# Mutating an antibody Fv against a Bacteroidota tautomerase

The target was a tautomerase enzyme from Bacteroidota, possibly one domain of it: MPFVKINLAQNLTEKIKNDISLSVHESLMAHFNVPADDYFHVIHEVRLTDLVYRSGYLNVPHSNNLVFIEITARHGRTVEMKKALYHSIAEKIAARTPVTMDDVFIVLTEVTAENWSFGQGLAQMVL

The starting Fv, with heavy chain (HC) and light chain (LC) each numbered sequentially: VH: EVQLQQSGAEIVRSGASVKLSCAASGFSITFAYIHWVKQRPEQGLEWIGWIFPNNGKAAYAPKFQGKATMTADTSSNTAYLQLSRLTSEDTAVYFCNGEGYYYSNQPLDYWGQGTTLTVSS VL: DVLMTQTPLSLPVSLGDQASISCRSSQSDLLGIPFDFLEWYLQKPGQSPKLLIYKVSKRFSGVPDRFSGSGSGTDFTLKISRVEAEDLGVYYCFQDWDKDDTFGGGTKLEIK

Structure prediction before any mutation:
Amino acid sequence: MPFVKINLAQNLTEKIKNDISLSVHESLMAHFNVPADDYFHVIHEVRLTDLVYRSGYLNVPHSNNLVFIEITARHGRTVEMKKALYHSIAEKIAARTPVTMDDVFIVLTEVTAENWSFGQGLAQMVL
Amino acid sequence: EVQLQQSGAEIVRSGASVKLSCAASGFSITFAYIHWVKQRPEQGLEWIGWIFPNNGKAAYAPKFQGKATMTADTSSNTAYLQLSRLTSEDTAVYFCNGEGYYYSNQPLDYWGQGTTLTVSS
Amino acid sequence: DVLMTQTPLSLPVSLGDQASISCRSSQSDLLGIPFDFLEWYLQKPGQSPKLLIYKVSKRFSGVPDRFSGSGSGTDFTLKISRVEAEDLGVYYCFQDWDKDDTFGGGTKLEIK
Repeated sequence: MPFVKINLAQNLTEKIKNDISLSVHESLMAHFNVPADDYFHVIHEVRLTDLVYRSGYLNVPHSNNLVFIEITARHGRTVEMKKALYHSIAEKIAARTPVTMDDVFIVLTEVTAENWSFGQGLAQMVL
Repeated sequence: EVQLQQSGAEIVRSGASVKLSCAASGFSITFAYIHWVKQRPEQGLEWIGWIFPNNGKAAYAPKFQGKATMTADTSSNTAYLQLSRLTSEDTAVYFCNGEGYYYSNQPLDYWGQGTTLTVSS
Repeated sequence: DVLMTQTPLSLPVSLGDQASISCRSSQSDLLGIPFDFLEWYLQKPGQSPKLLIYKVSKRFSGVPDRFSGSGSGTDFTLKISRVEAEDLGVYYCFQDWDKDDTFGGGTKLEIK
């Protein structure tokens, strides 16, 4: 039941933003076994001047097209599954958009089942 | 095996509306871009727009805003193009095209056979 | 508001000739992003268009290697190393980018 927040420059087109979102979802389906209906994404458009970052990190160059992807997922995936997820997201985005693999910045946060509430003020995963 | 089957030819009076269909088999339209393309007799291709059925997002070329309305029904795996306030300029063949990656890094490209629309006075 | 200009409008050839078709974009990038998403289509008489080349230079599945795409910035080229009868028809370039998607005017490849 991943929750995804995508932070990107407001000058990107609707198709590019949609393709980034879809690339994340397809990768979650393939590598985290997420059902197709578990699509919970927020796209946060920001002014280019409000995206503040280094021109590179750990020998990875970053251009003006850097995209920050935050994924919150249930705990329990292996390191191998996480590595496959990151690679799949970056590869799909680079294949489908002008955003390159160097500009796909991902942070994964894992939470346990009791830390989810999907509405009604209930913890549905621990009923 | 993969097909986009378009609805049959239409003859429609000037000023009316028409709704053309594009039914997919062998793949799901949910995660594809469905494009619509106009071709007037002996003329080139004109891009109308695309729709992404999963979330209903769409884009229209400026010439077709207010003229064309794209919709999709994922349960019937069918995309639709509605054209309003028809004139003789709308007489053309209309193609649908399924574009996407279908869980791969290589594009997919499927075209319907085209629907001939004739607008009579 | 990107315009795609194709030249020539008509290209008469003999079978076995090389052919070269040009496509020019009115802009070198969109929103600071290079036009790396130029496509080439072939439409044979009475048929739907078919994808030949995507991302400037990548051949679509099943497309013969006599087709090649190149270019950068505003200028793009489709080349056919040895024209065969099945290659005859109208070629279109296409920019695939949101509401700025547009086709070039077409180039008819035909027998001299």

All structures and changes in binding below were computed, not measured.

## 1. HC Y33F + HC Y103F + LC D98Y

HC Tyr33 lay against target Lys15 and hydrogen-bonded to Asn18 and Asp19. HC Tyr103 covered target Glu26 and Met29, and LC Asp98 touched target Thr13. The predicted outcome was a much less stable complex, so the starting design stayed. No reliable pose emerged, though losing the hydroxyl of HC Tyr33 may have contributed.

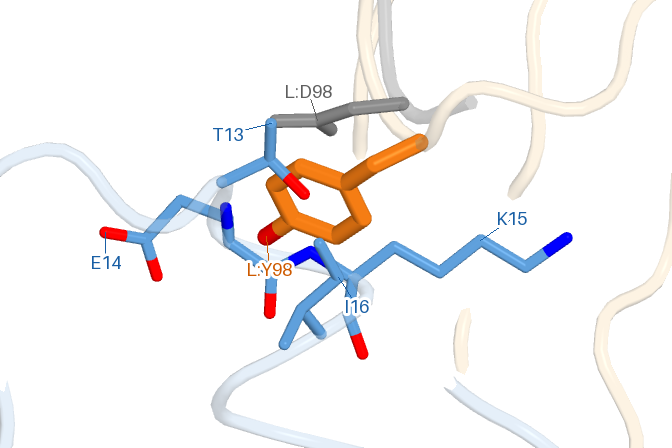
LC D98Y overlaid on the earlier pose near target Thr13 to Ile16, with the old side chain gray, the new orange and the target blue. These views use one predicted model apiece and draw its polar contacts as dashes; the text counts only contacts that most of the models share.

## 2. HC Y33A + HC N55G + LC D96S

HC Tyr33 and HC Asn55 both hydrogen-bonded to target Asn18, while LC Asp96 formed a salt bridge with target Lys15. Affinity was estimated to be far below the starting design's, and the variant was dropped. It could not be placed confidently, plausibly because several polar anchors vanished together.

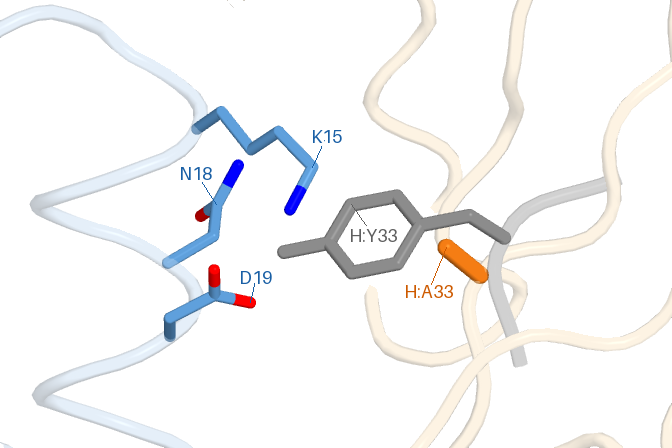
HC Y33A beside target Lys15, Asn18 and Asp19.

## 3. HC Y33H + HC N54H + LC L31N

HC Tyr33 engaged target Lys15, Asn18 and Asp19, HC Asn54 grazed target Tyr39, and the LC Leu31 backbone bonded to target Asn11. Modeling suggested that the binder gained affinity, making this the best design so far.

HC His33 kept target Lys15 and Asn18 but released Asp19. HC His54 settled against target Tyr39, LC Asn31 added packing on target Asn11, and HC Trp50 reached target Glu14. The added packing, including ring against ring, probably outweighed the lost hydrogen bond.

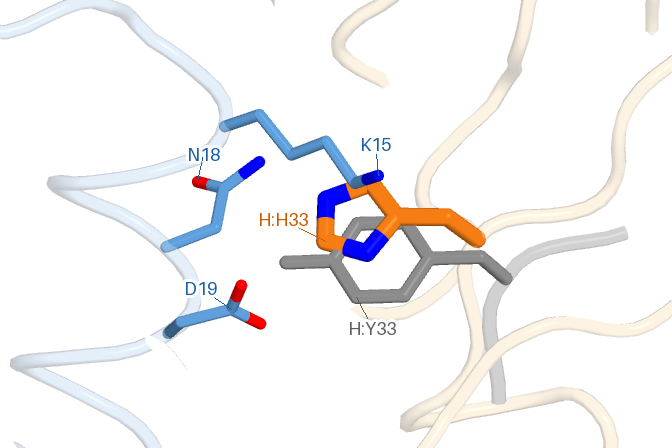
HC Y33H beside target Lys15, Asn18 and Asp19.

## 4. HC W50Y + HC F52Y + HC Y103N

HC Trp50 rested on target Glu14 and Lys15, HC Phe52 on target Asn18, and HC Tyr103 on target Glu26 and Met29. Applied to the best design so far, the mutations were predicted to favor binding and were kept.

HC Tyr50 still touched target Lys15, and HC Tyr52 target Asn18. HC Asn103 retained only a backbone hydrogen bond to target Glu26, while HC Tyr102 gained target Leu22 and Glu26. A smaller neighbor may have let that ring reach the helix.

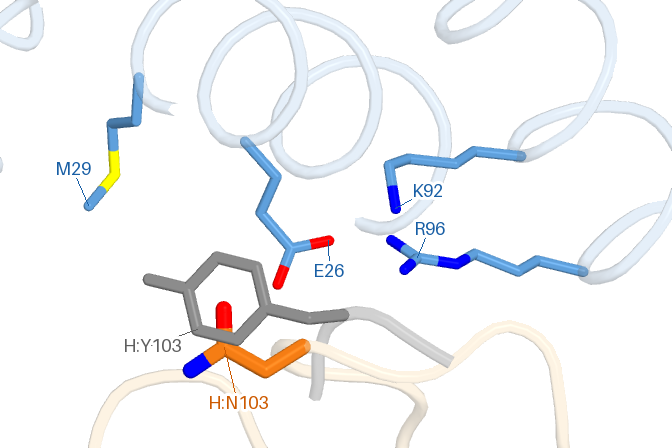
HC Y103N with target Glu26, Met29, Lys92 and Arg96.

## 5. HC Y101M + HC Y102P + LC P34D

HC Tyr101 held target Arg96, HC Tyr102 covered target Leu22 and Glu26, and LC Pro34 had no lasting contact. In the model, the binder appeared far worse at binding, so variant 4 stayed.

HC Met101 touched target Ala95 and Arg96 without the earlier backbone hydrogen bond, HC Pro102 hardly reached the helix, and LC Asp34 remained unengaged. Proline likely cost aromatic packing and may have distorted CDR-H3.

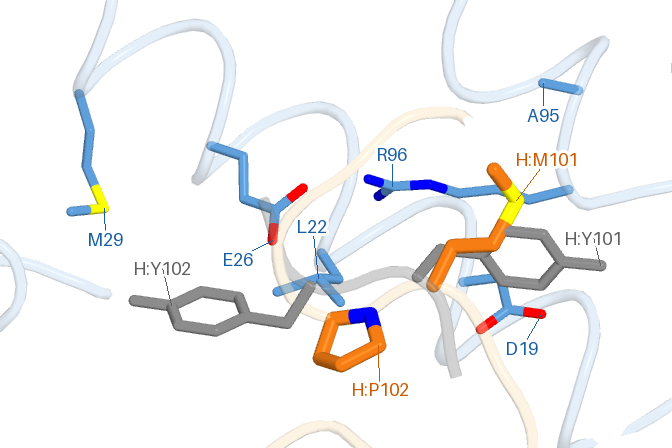
HC Y101M + HC Y102P near target Leu22, Glu26, Ala95 and Arg96.

## 6. HC H33Y + HC H54F

HC His33 contacted target Lys15 and Asn18, and HC His54 leaned on target Tyr39. The computed outcome was a complex of about unchanged stability, and variant 4 was retained.

HC Tyr33 hydrogen-bonded to target Asp19 and the Lys15 backbone, while HC Phe54 kept target Tyr39. However, HC Asn55 lost its bond to target Asn18 and HC Tyr102 lost its packing, so gains and losses may have canceled.

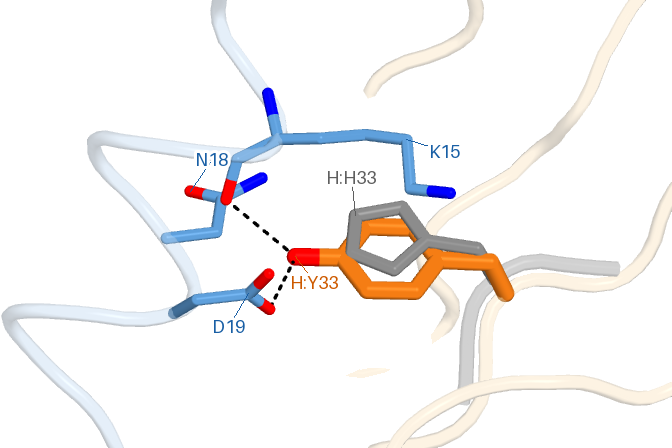
HC H33Y beside target Lys15, Asn18 and Asp19.

## 7. HC Y101W + HC N103L

HC Tyr101 lay against target Arg96 and bonded to it through its own backbone, while the HC Asn103 backbone bonded to target Glu26. The variant's affinity was estimated to be higher, and it became the best design so far.

Both backbone bonds survived, although the one from HC Ser104 to target Arg96 disappeared. HC Trp101 now spanned target Ala95 and Arg96. Its broader ring plausibly suited the alanine methyl and the arginine's aliphatic stem, but its effect was not separated from that of HC Leu103.

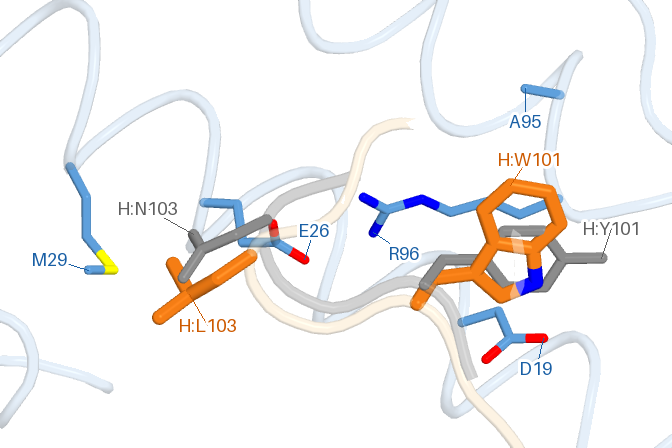
HC Y101W + HC N103L near target Glu26, Met29, Ala95 and Arg96.

## 8. HC F31Y + HC Y50W + LC D36H

HC Phe31 sat against target Leu22 and Tyr39. HC Tyr50 touched target Lys15 and by now bonded to its backbone, while LC Asp36 had no stable partner. Modeling suggested a loss of affinity, so variant 7 stayed.

HC Tyr31 kept the same neighbors, and LC His36 reached target Pro98. HC Trp50 covered target Glu14 and Lys15 but lacked the hydrogen bond, one possible cause of the decline.

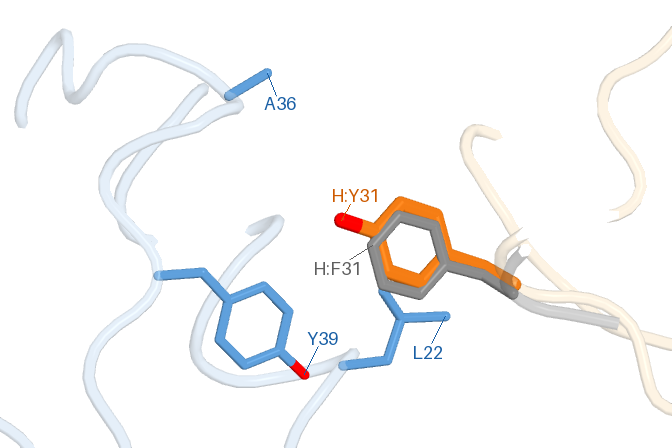
HC F31Y with target Leu22, Ala36 and Tyr39.

## 9. HC W101D + LC F37W + LC D98T

HC Trp101 covered target Ala95 and Arg96, and LC Phe37 lay along target Arg96, Thr97 and Pro98. LC Asp98 touched target Thr13 and bonded to the Glu14 backbone. Applied to variant 7, these mutations were predicted to disfavor binding strongly and were discarded.

HC Asp101 formed a salt bridge with target Arg96 but lost Ala95. LC Trp37 kept only target Arg96, and LC Thr98 merely brushed target Thr13. An exposed charge pair apparently could not repay so much lost packing.

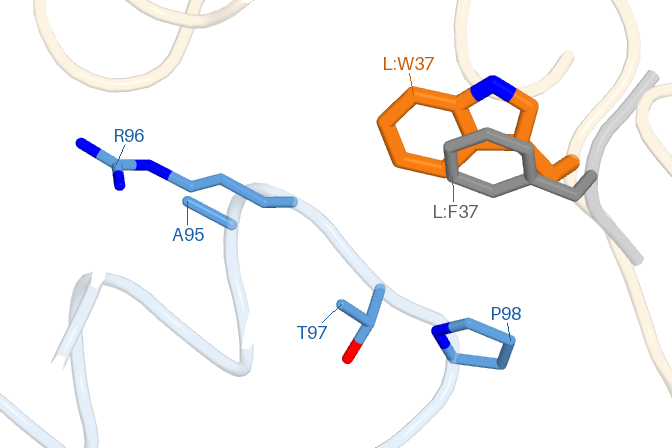
LC F37W beside target Ala95 to Pro98.

## 10. HC Y50W + LC D36H

HC Tyr50 hydrogen-bonded to the target Lys15 backbone, and LC Asp36 made no regular contact. In the model, this pair appeared to leave the binder worse at binding, and it was not kept.

The new contacts matched variant 8, whose decline therefore did not require HC F31Y. Tryptophan's lack of a hydroxyl was a reasonable suspect, although LC His36 could also have been responsible.

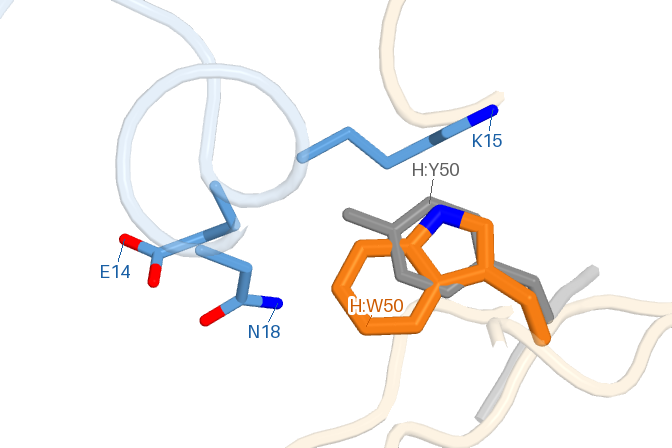
HC Y50W with target Glu14, Lys15 and Asn18.

## 11. HC F31L + HC H33D + LC K55D

HC Phe31 touched target Leu22 and Tyr39, HC His33 engaged target Lys15 and Asn18, and LC Lys55 bonded to the target Ala94 backbone. The predicted outcome was severe destabilization of the complex, leaving variant 7 in place.

There was no dependable pose to inspect. Aspartate could not replace lysine as a hydrogen-bond donor, and at HC position 33 it may have been repelled by target Asp19.

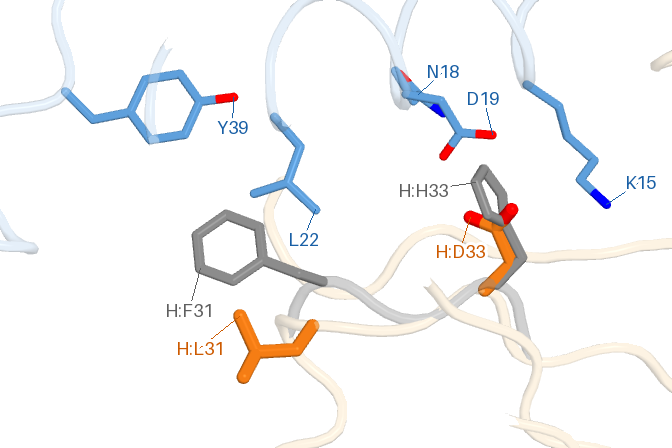
HC F31L + HC H33D overlaid on the earlier pose near target Lys15, Asn18, Asp19, Leu22 and Tyr39.

## 12. HC Y50T + HC H54N

HC Tyr50 held target Lys15, and HC His54 rested on target Tyr39. Estimated affinity fell far below that of the best design so far, so neither mutation was kept.

HC Asn54 hydrogen-bonded to target Asn18 and Tyr39, but HC Thr50 made no persistent contact and HC Glu99 lost its salt bridge to target Lys15. Threonine was probably too short to support the cluster around that lysine.

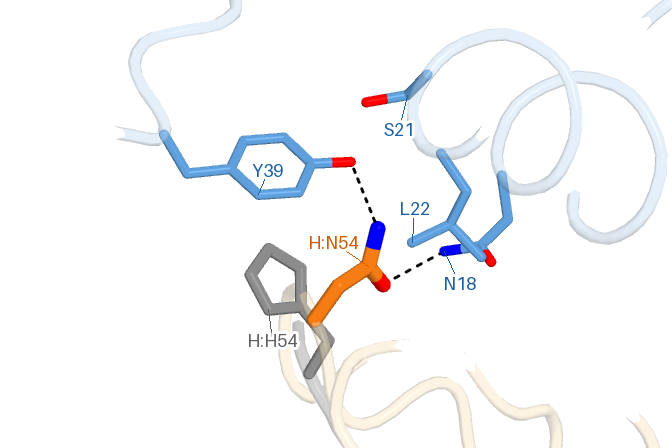
HC H54N with target Asn18, Ser21, Leu22 and Tyr39.

## 13. HC F31W + HC Y52T

HC Phe31 contacted target Leu22 and Tyr39, and HC Tyr52 lay over target Asn18. Modeling suggested a large loss of affinity, and variant 7 stayed.

HC Trp31 added target His25, and HC Thr52 hydrogen-bonded to target Asn18. Meanwhile, HC His33 switched its bond from target Asn18 to Asp19, and HC His54 left target Tyr39. Adding bulk at one site and removing it nearby may have shifted the fit along the helix.

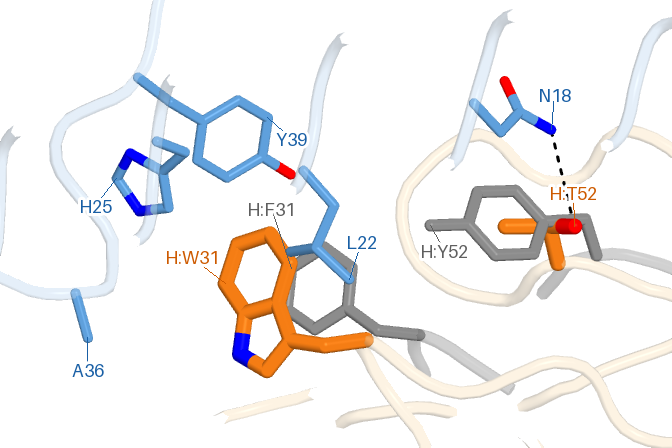
HC F31W + HC Y52T near target Asn18, Leu22, His25 and Tyr39.

## 14. HC E99R + LC N31F

HC Glu99 formed a salt bridge with target Lys15, and LC Asn31 engaged target Asn11. Applied to the best design so far, the pair was predicted to disfavor binding and was dropped.

LC Phe31 preserved the contacts with target Asn11, while HC Arg99 found no steady partner. LC Asp101 picked up a bridge to target Lys15, but HC Tyr50 lost its bond there. A positive charge near the lysine may have unsettled the site.

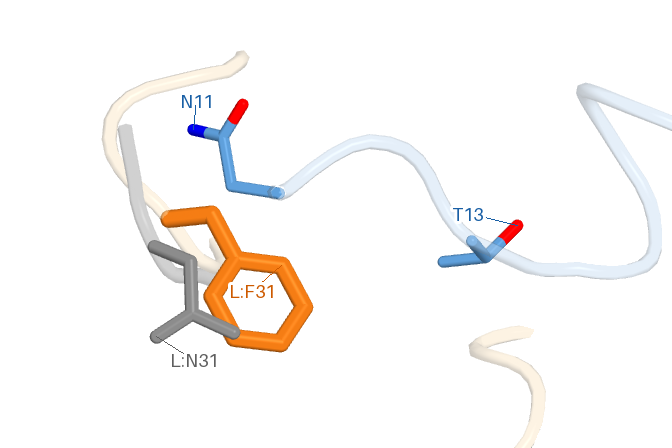
LC N31F beside target Asn11 and Thr13.

## 15. HC E99W + LC D98Y

HC Glu99 paired with target Lys15, and LC Asp98 contacted target Thr13 and Glu14. In the model, the binder appeared about as good at binding as before, so variant 7 stayed.

HC Trp99 had no consistent contact, and LC Tyr98 only skimmed target Thr13. New backbone bonds from LC Asp96 to target Lys15 and from HC Ser104 to target Arg96 may have compensated. Neither replaced acid seemed indispensable.

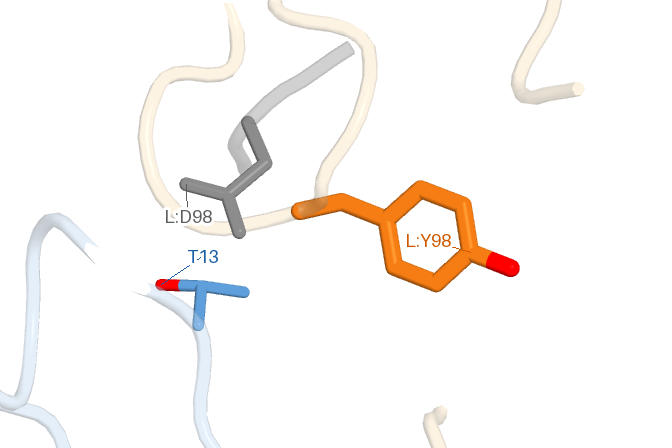
LC D98Y near target Thr13, with the old binder overlaid on the new pose.

## 16. HC H33Y + HC Y52F

HC His33 touched target Lys15 and bonded to Asn18, which HC Tyr52 also covered. The computed outcome was a less stable complex, and the variant was set aside.

HC Tyr33 repeated its contacts from variant 6, and HC Phe52 added target Leu22. However, HC His54, Asn55 and Lys57 lost their links to target Tyr39, Asn18 and Glu14, respectively. Since variant 6 had tolerated HC H33Y, albeit with another partner mutation, the HC Tyr52 hydroxyl may have helped position CDR-H2.

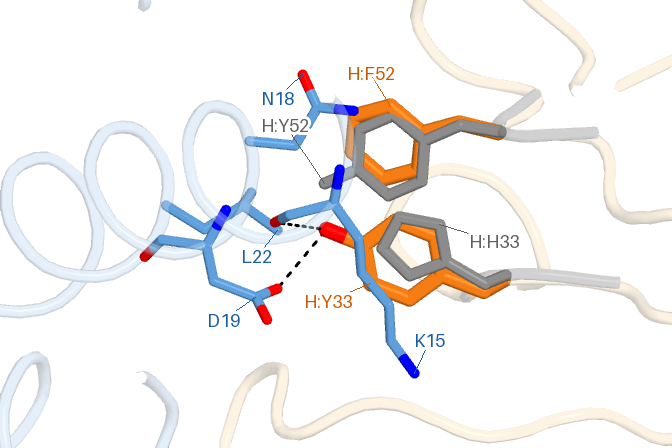
HC H33Y + HC Y52F with target Lys15, Asn18, Asp19 and Leu22.

## 17. HC Y52R + HC H54Q + LC G32L

HC Tyr52 rested on target Asn18 and HC His54 on target Tyr39, while LC Gly32 had no stable contact. Affinity was estimated to be lower than that of variant 7, which was retained.

HC Arg52 and HC Gln54 kept those partners, and LC Leu32 grazed target Asn11. HC Tyr50 and HC Asn55 lost their hydrogen bonds, suggesting that flexible side chains braced this region less well than rings.

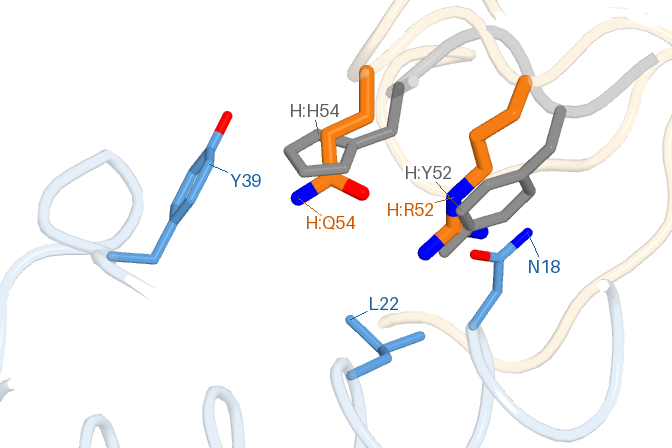
HC Y52R + HC H54Q near target Asn18, Leu22 and Tyr39.

## What the predictions favored

Variant 7 was the best overall, with a confidently modeled interface and far better predicted binding than the start. It carried HC Y33H + HC W50Y + HC F52Y + HC N54H + HC Y101W + HC Y103L + LC L31N.

Its sequence: VH: EVQLQQSGAEIVRSGASVKLSCAASGFSITFAHIHWVKQRPEQGLEWIGYIYPHNGKAAYAPKFQGKATMTADTSSNTAYLQLSRLTSEDTAVYFCNGEGWYLSNQPLDYWGQGTTLTVSS VL: DVLMTQTPLSLPVSLGDQASISCRSSQSDLNGIPFDFLEWYLQKPGQSPKLLIYKVSKRFSGVPDRFSGSGSGTDFTLKISRVEAEDLGVYYCFQDWDKDDTFGGGTKLEIK

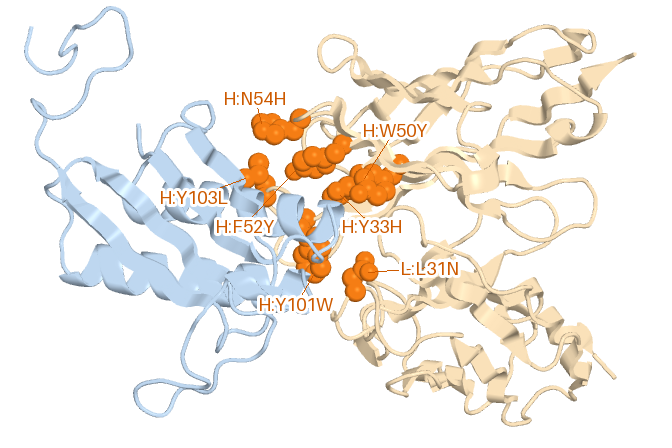
The final complex, with the target pale blue, the binder pale orange and side chains that differ from the start as orange spheres.

Because mutations came in groups, single-position preferences remained inferences. Around target Lys15 and Asn18, the predictions favored polar rings: histidine or possibly tyrosine at HC 33, and tyrosine at HC 50 and 52, supported by HC Asn55. LC Asp96 and the more replaceable HC Glu99 countered the lysine's charge, while HC Lys57 paired with target Glu14.

Target Leu22 and Tyr39 suited the rings of HC Phe31, His54 and Tyr102. The target stretch from Ala94 to Pro98 suited broad packing by HC Trp101 and LC Phe37, plus a donor at LC Lys55. LC Asn31 held target Asn11, and HC 103 bonded to target Glu26 through its backbone, needing no ring.

The predictions argued against combinations that shrank the CDR-H2 rings, put proline at HC 102, or placed aspartate at HC 33 or 101 or arginine at HC 99. They generally favored preserving aromatic packing over trading it for a new hydrogen bond or salt bridge.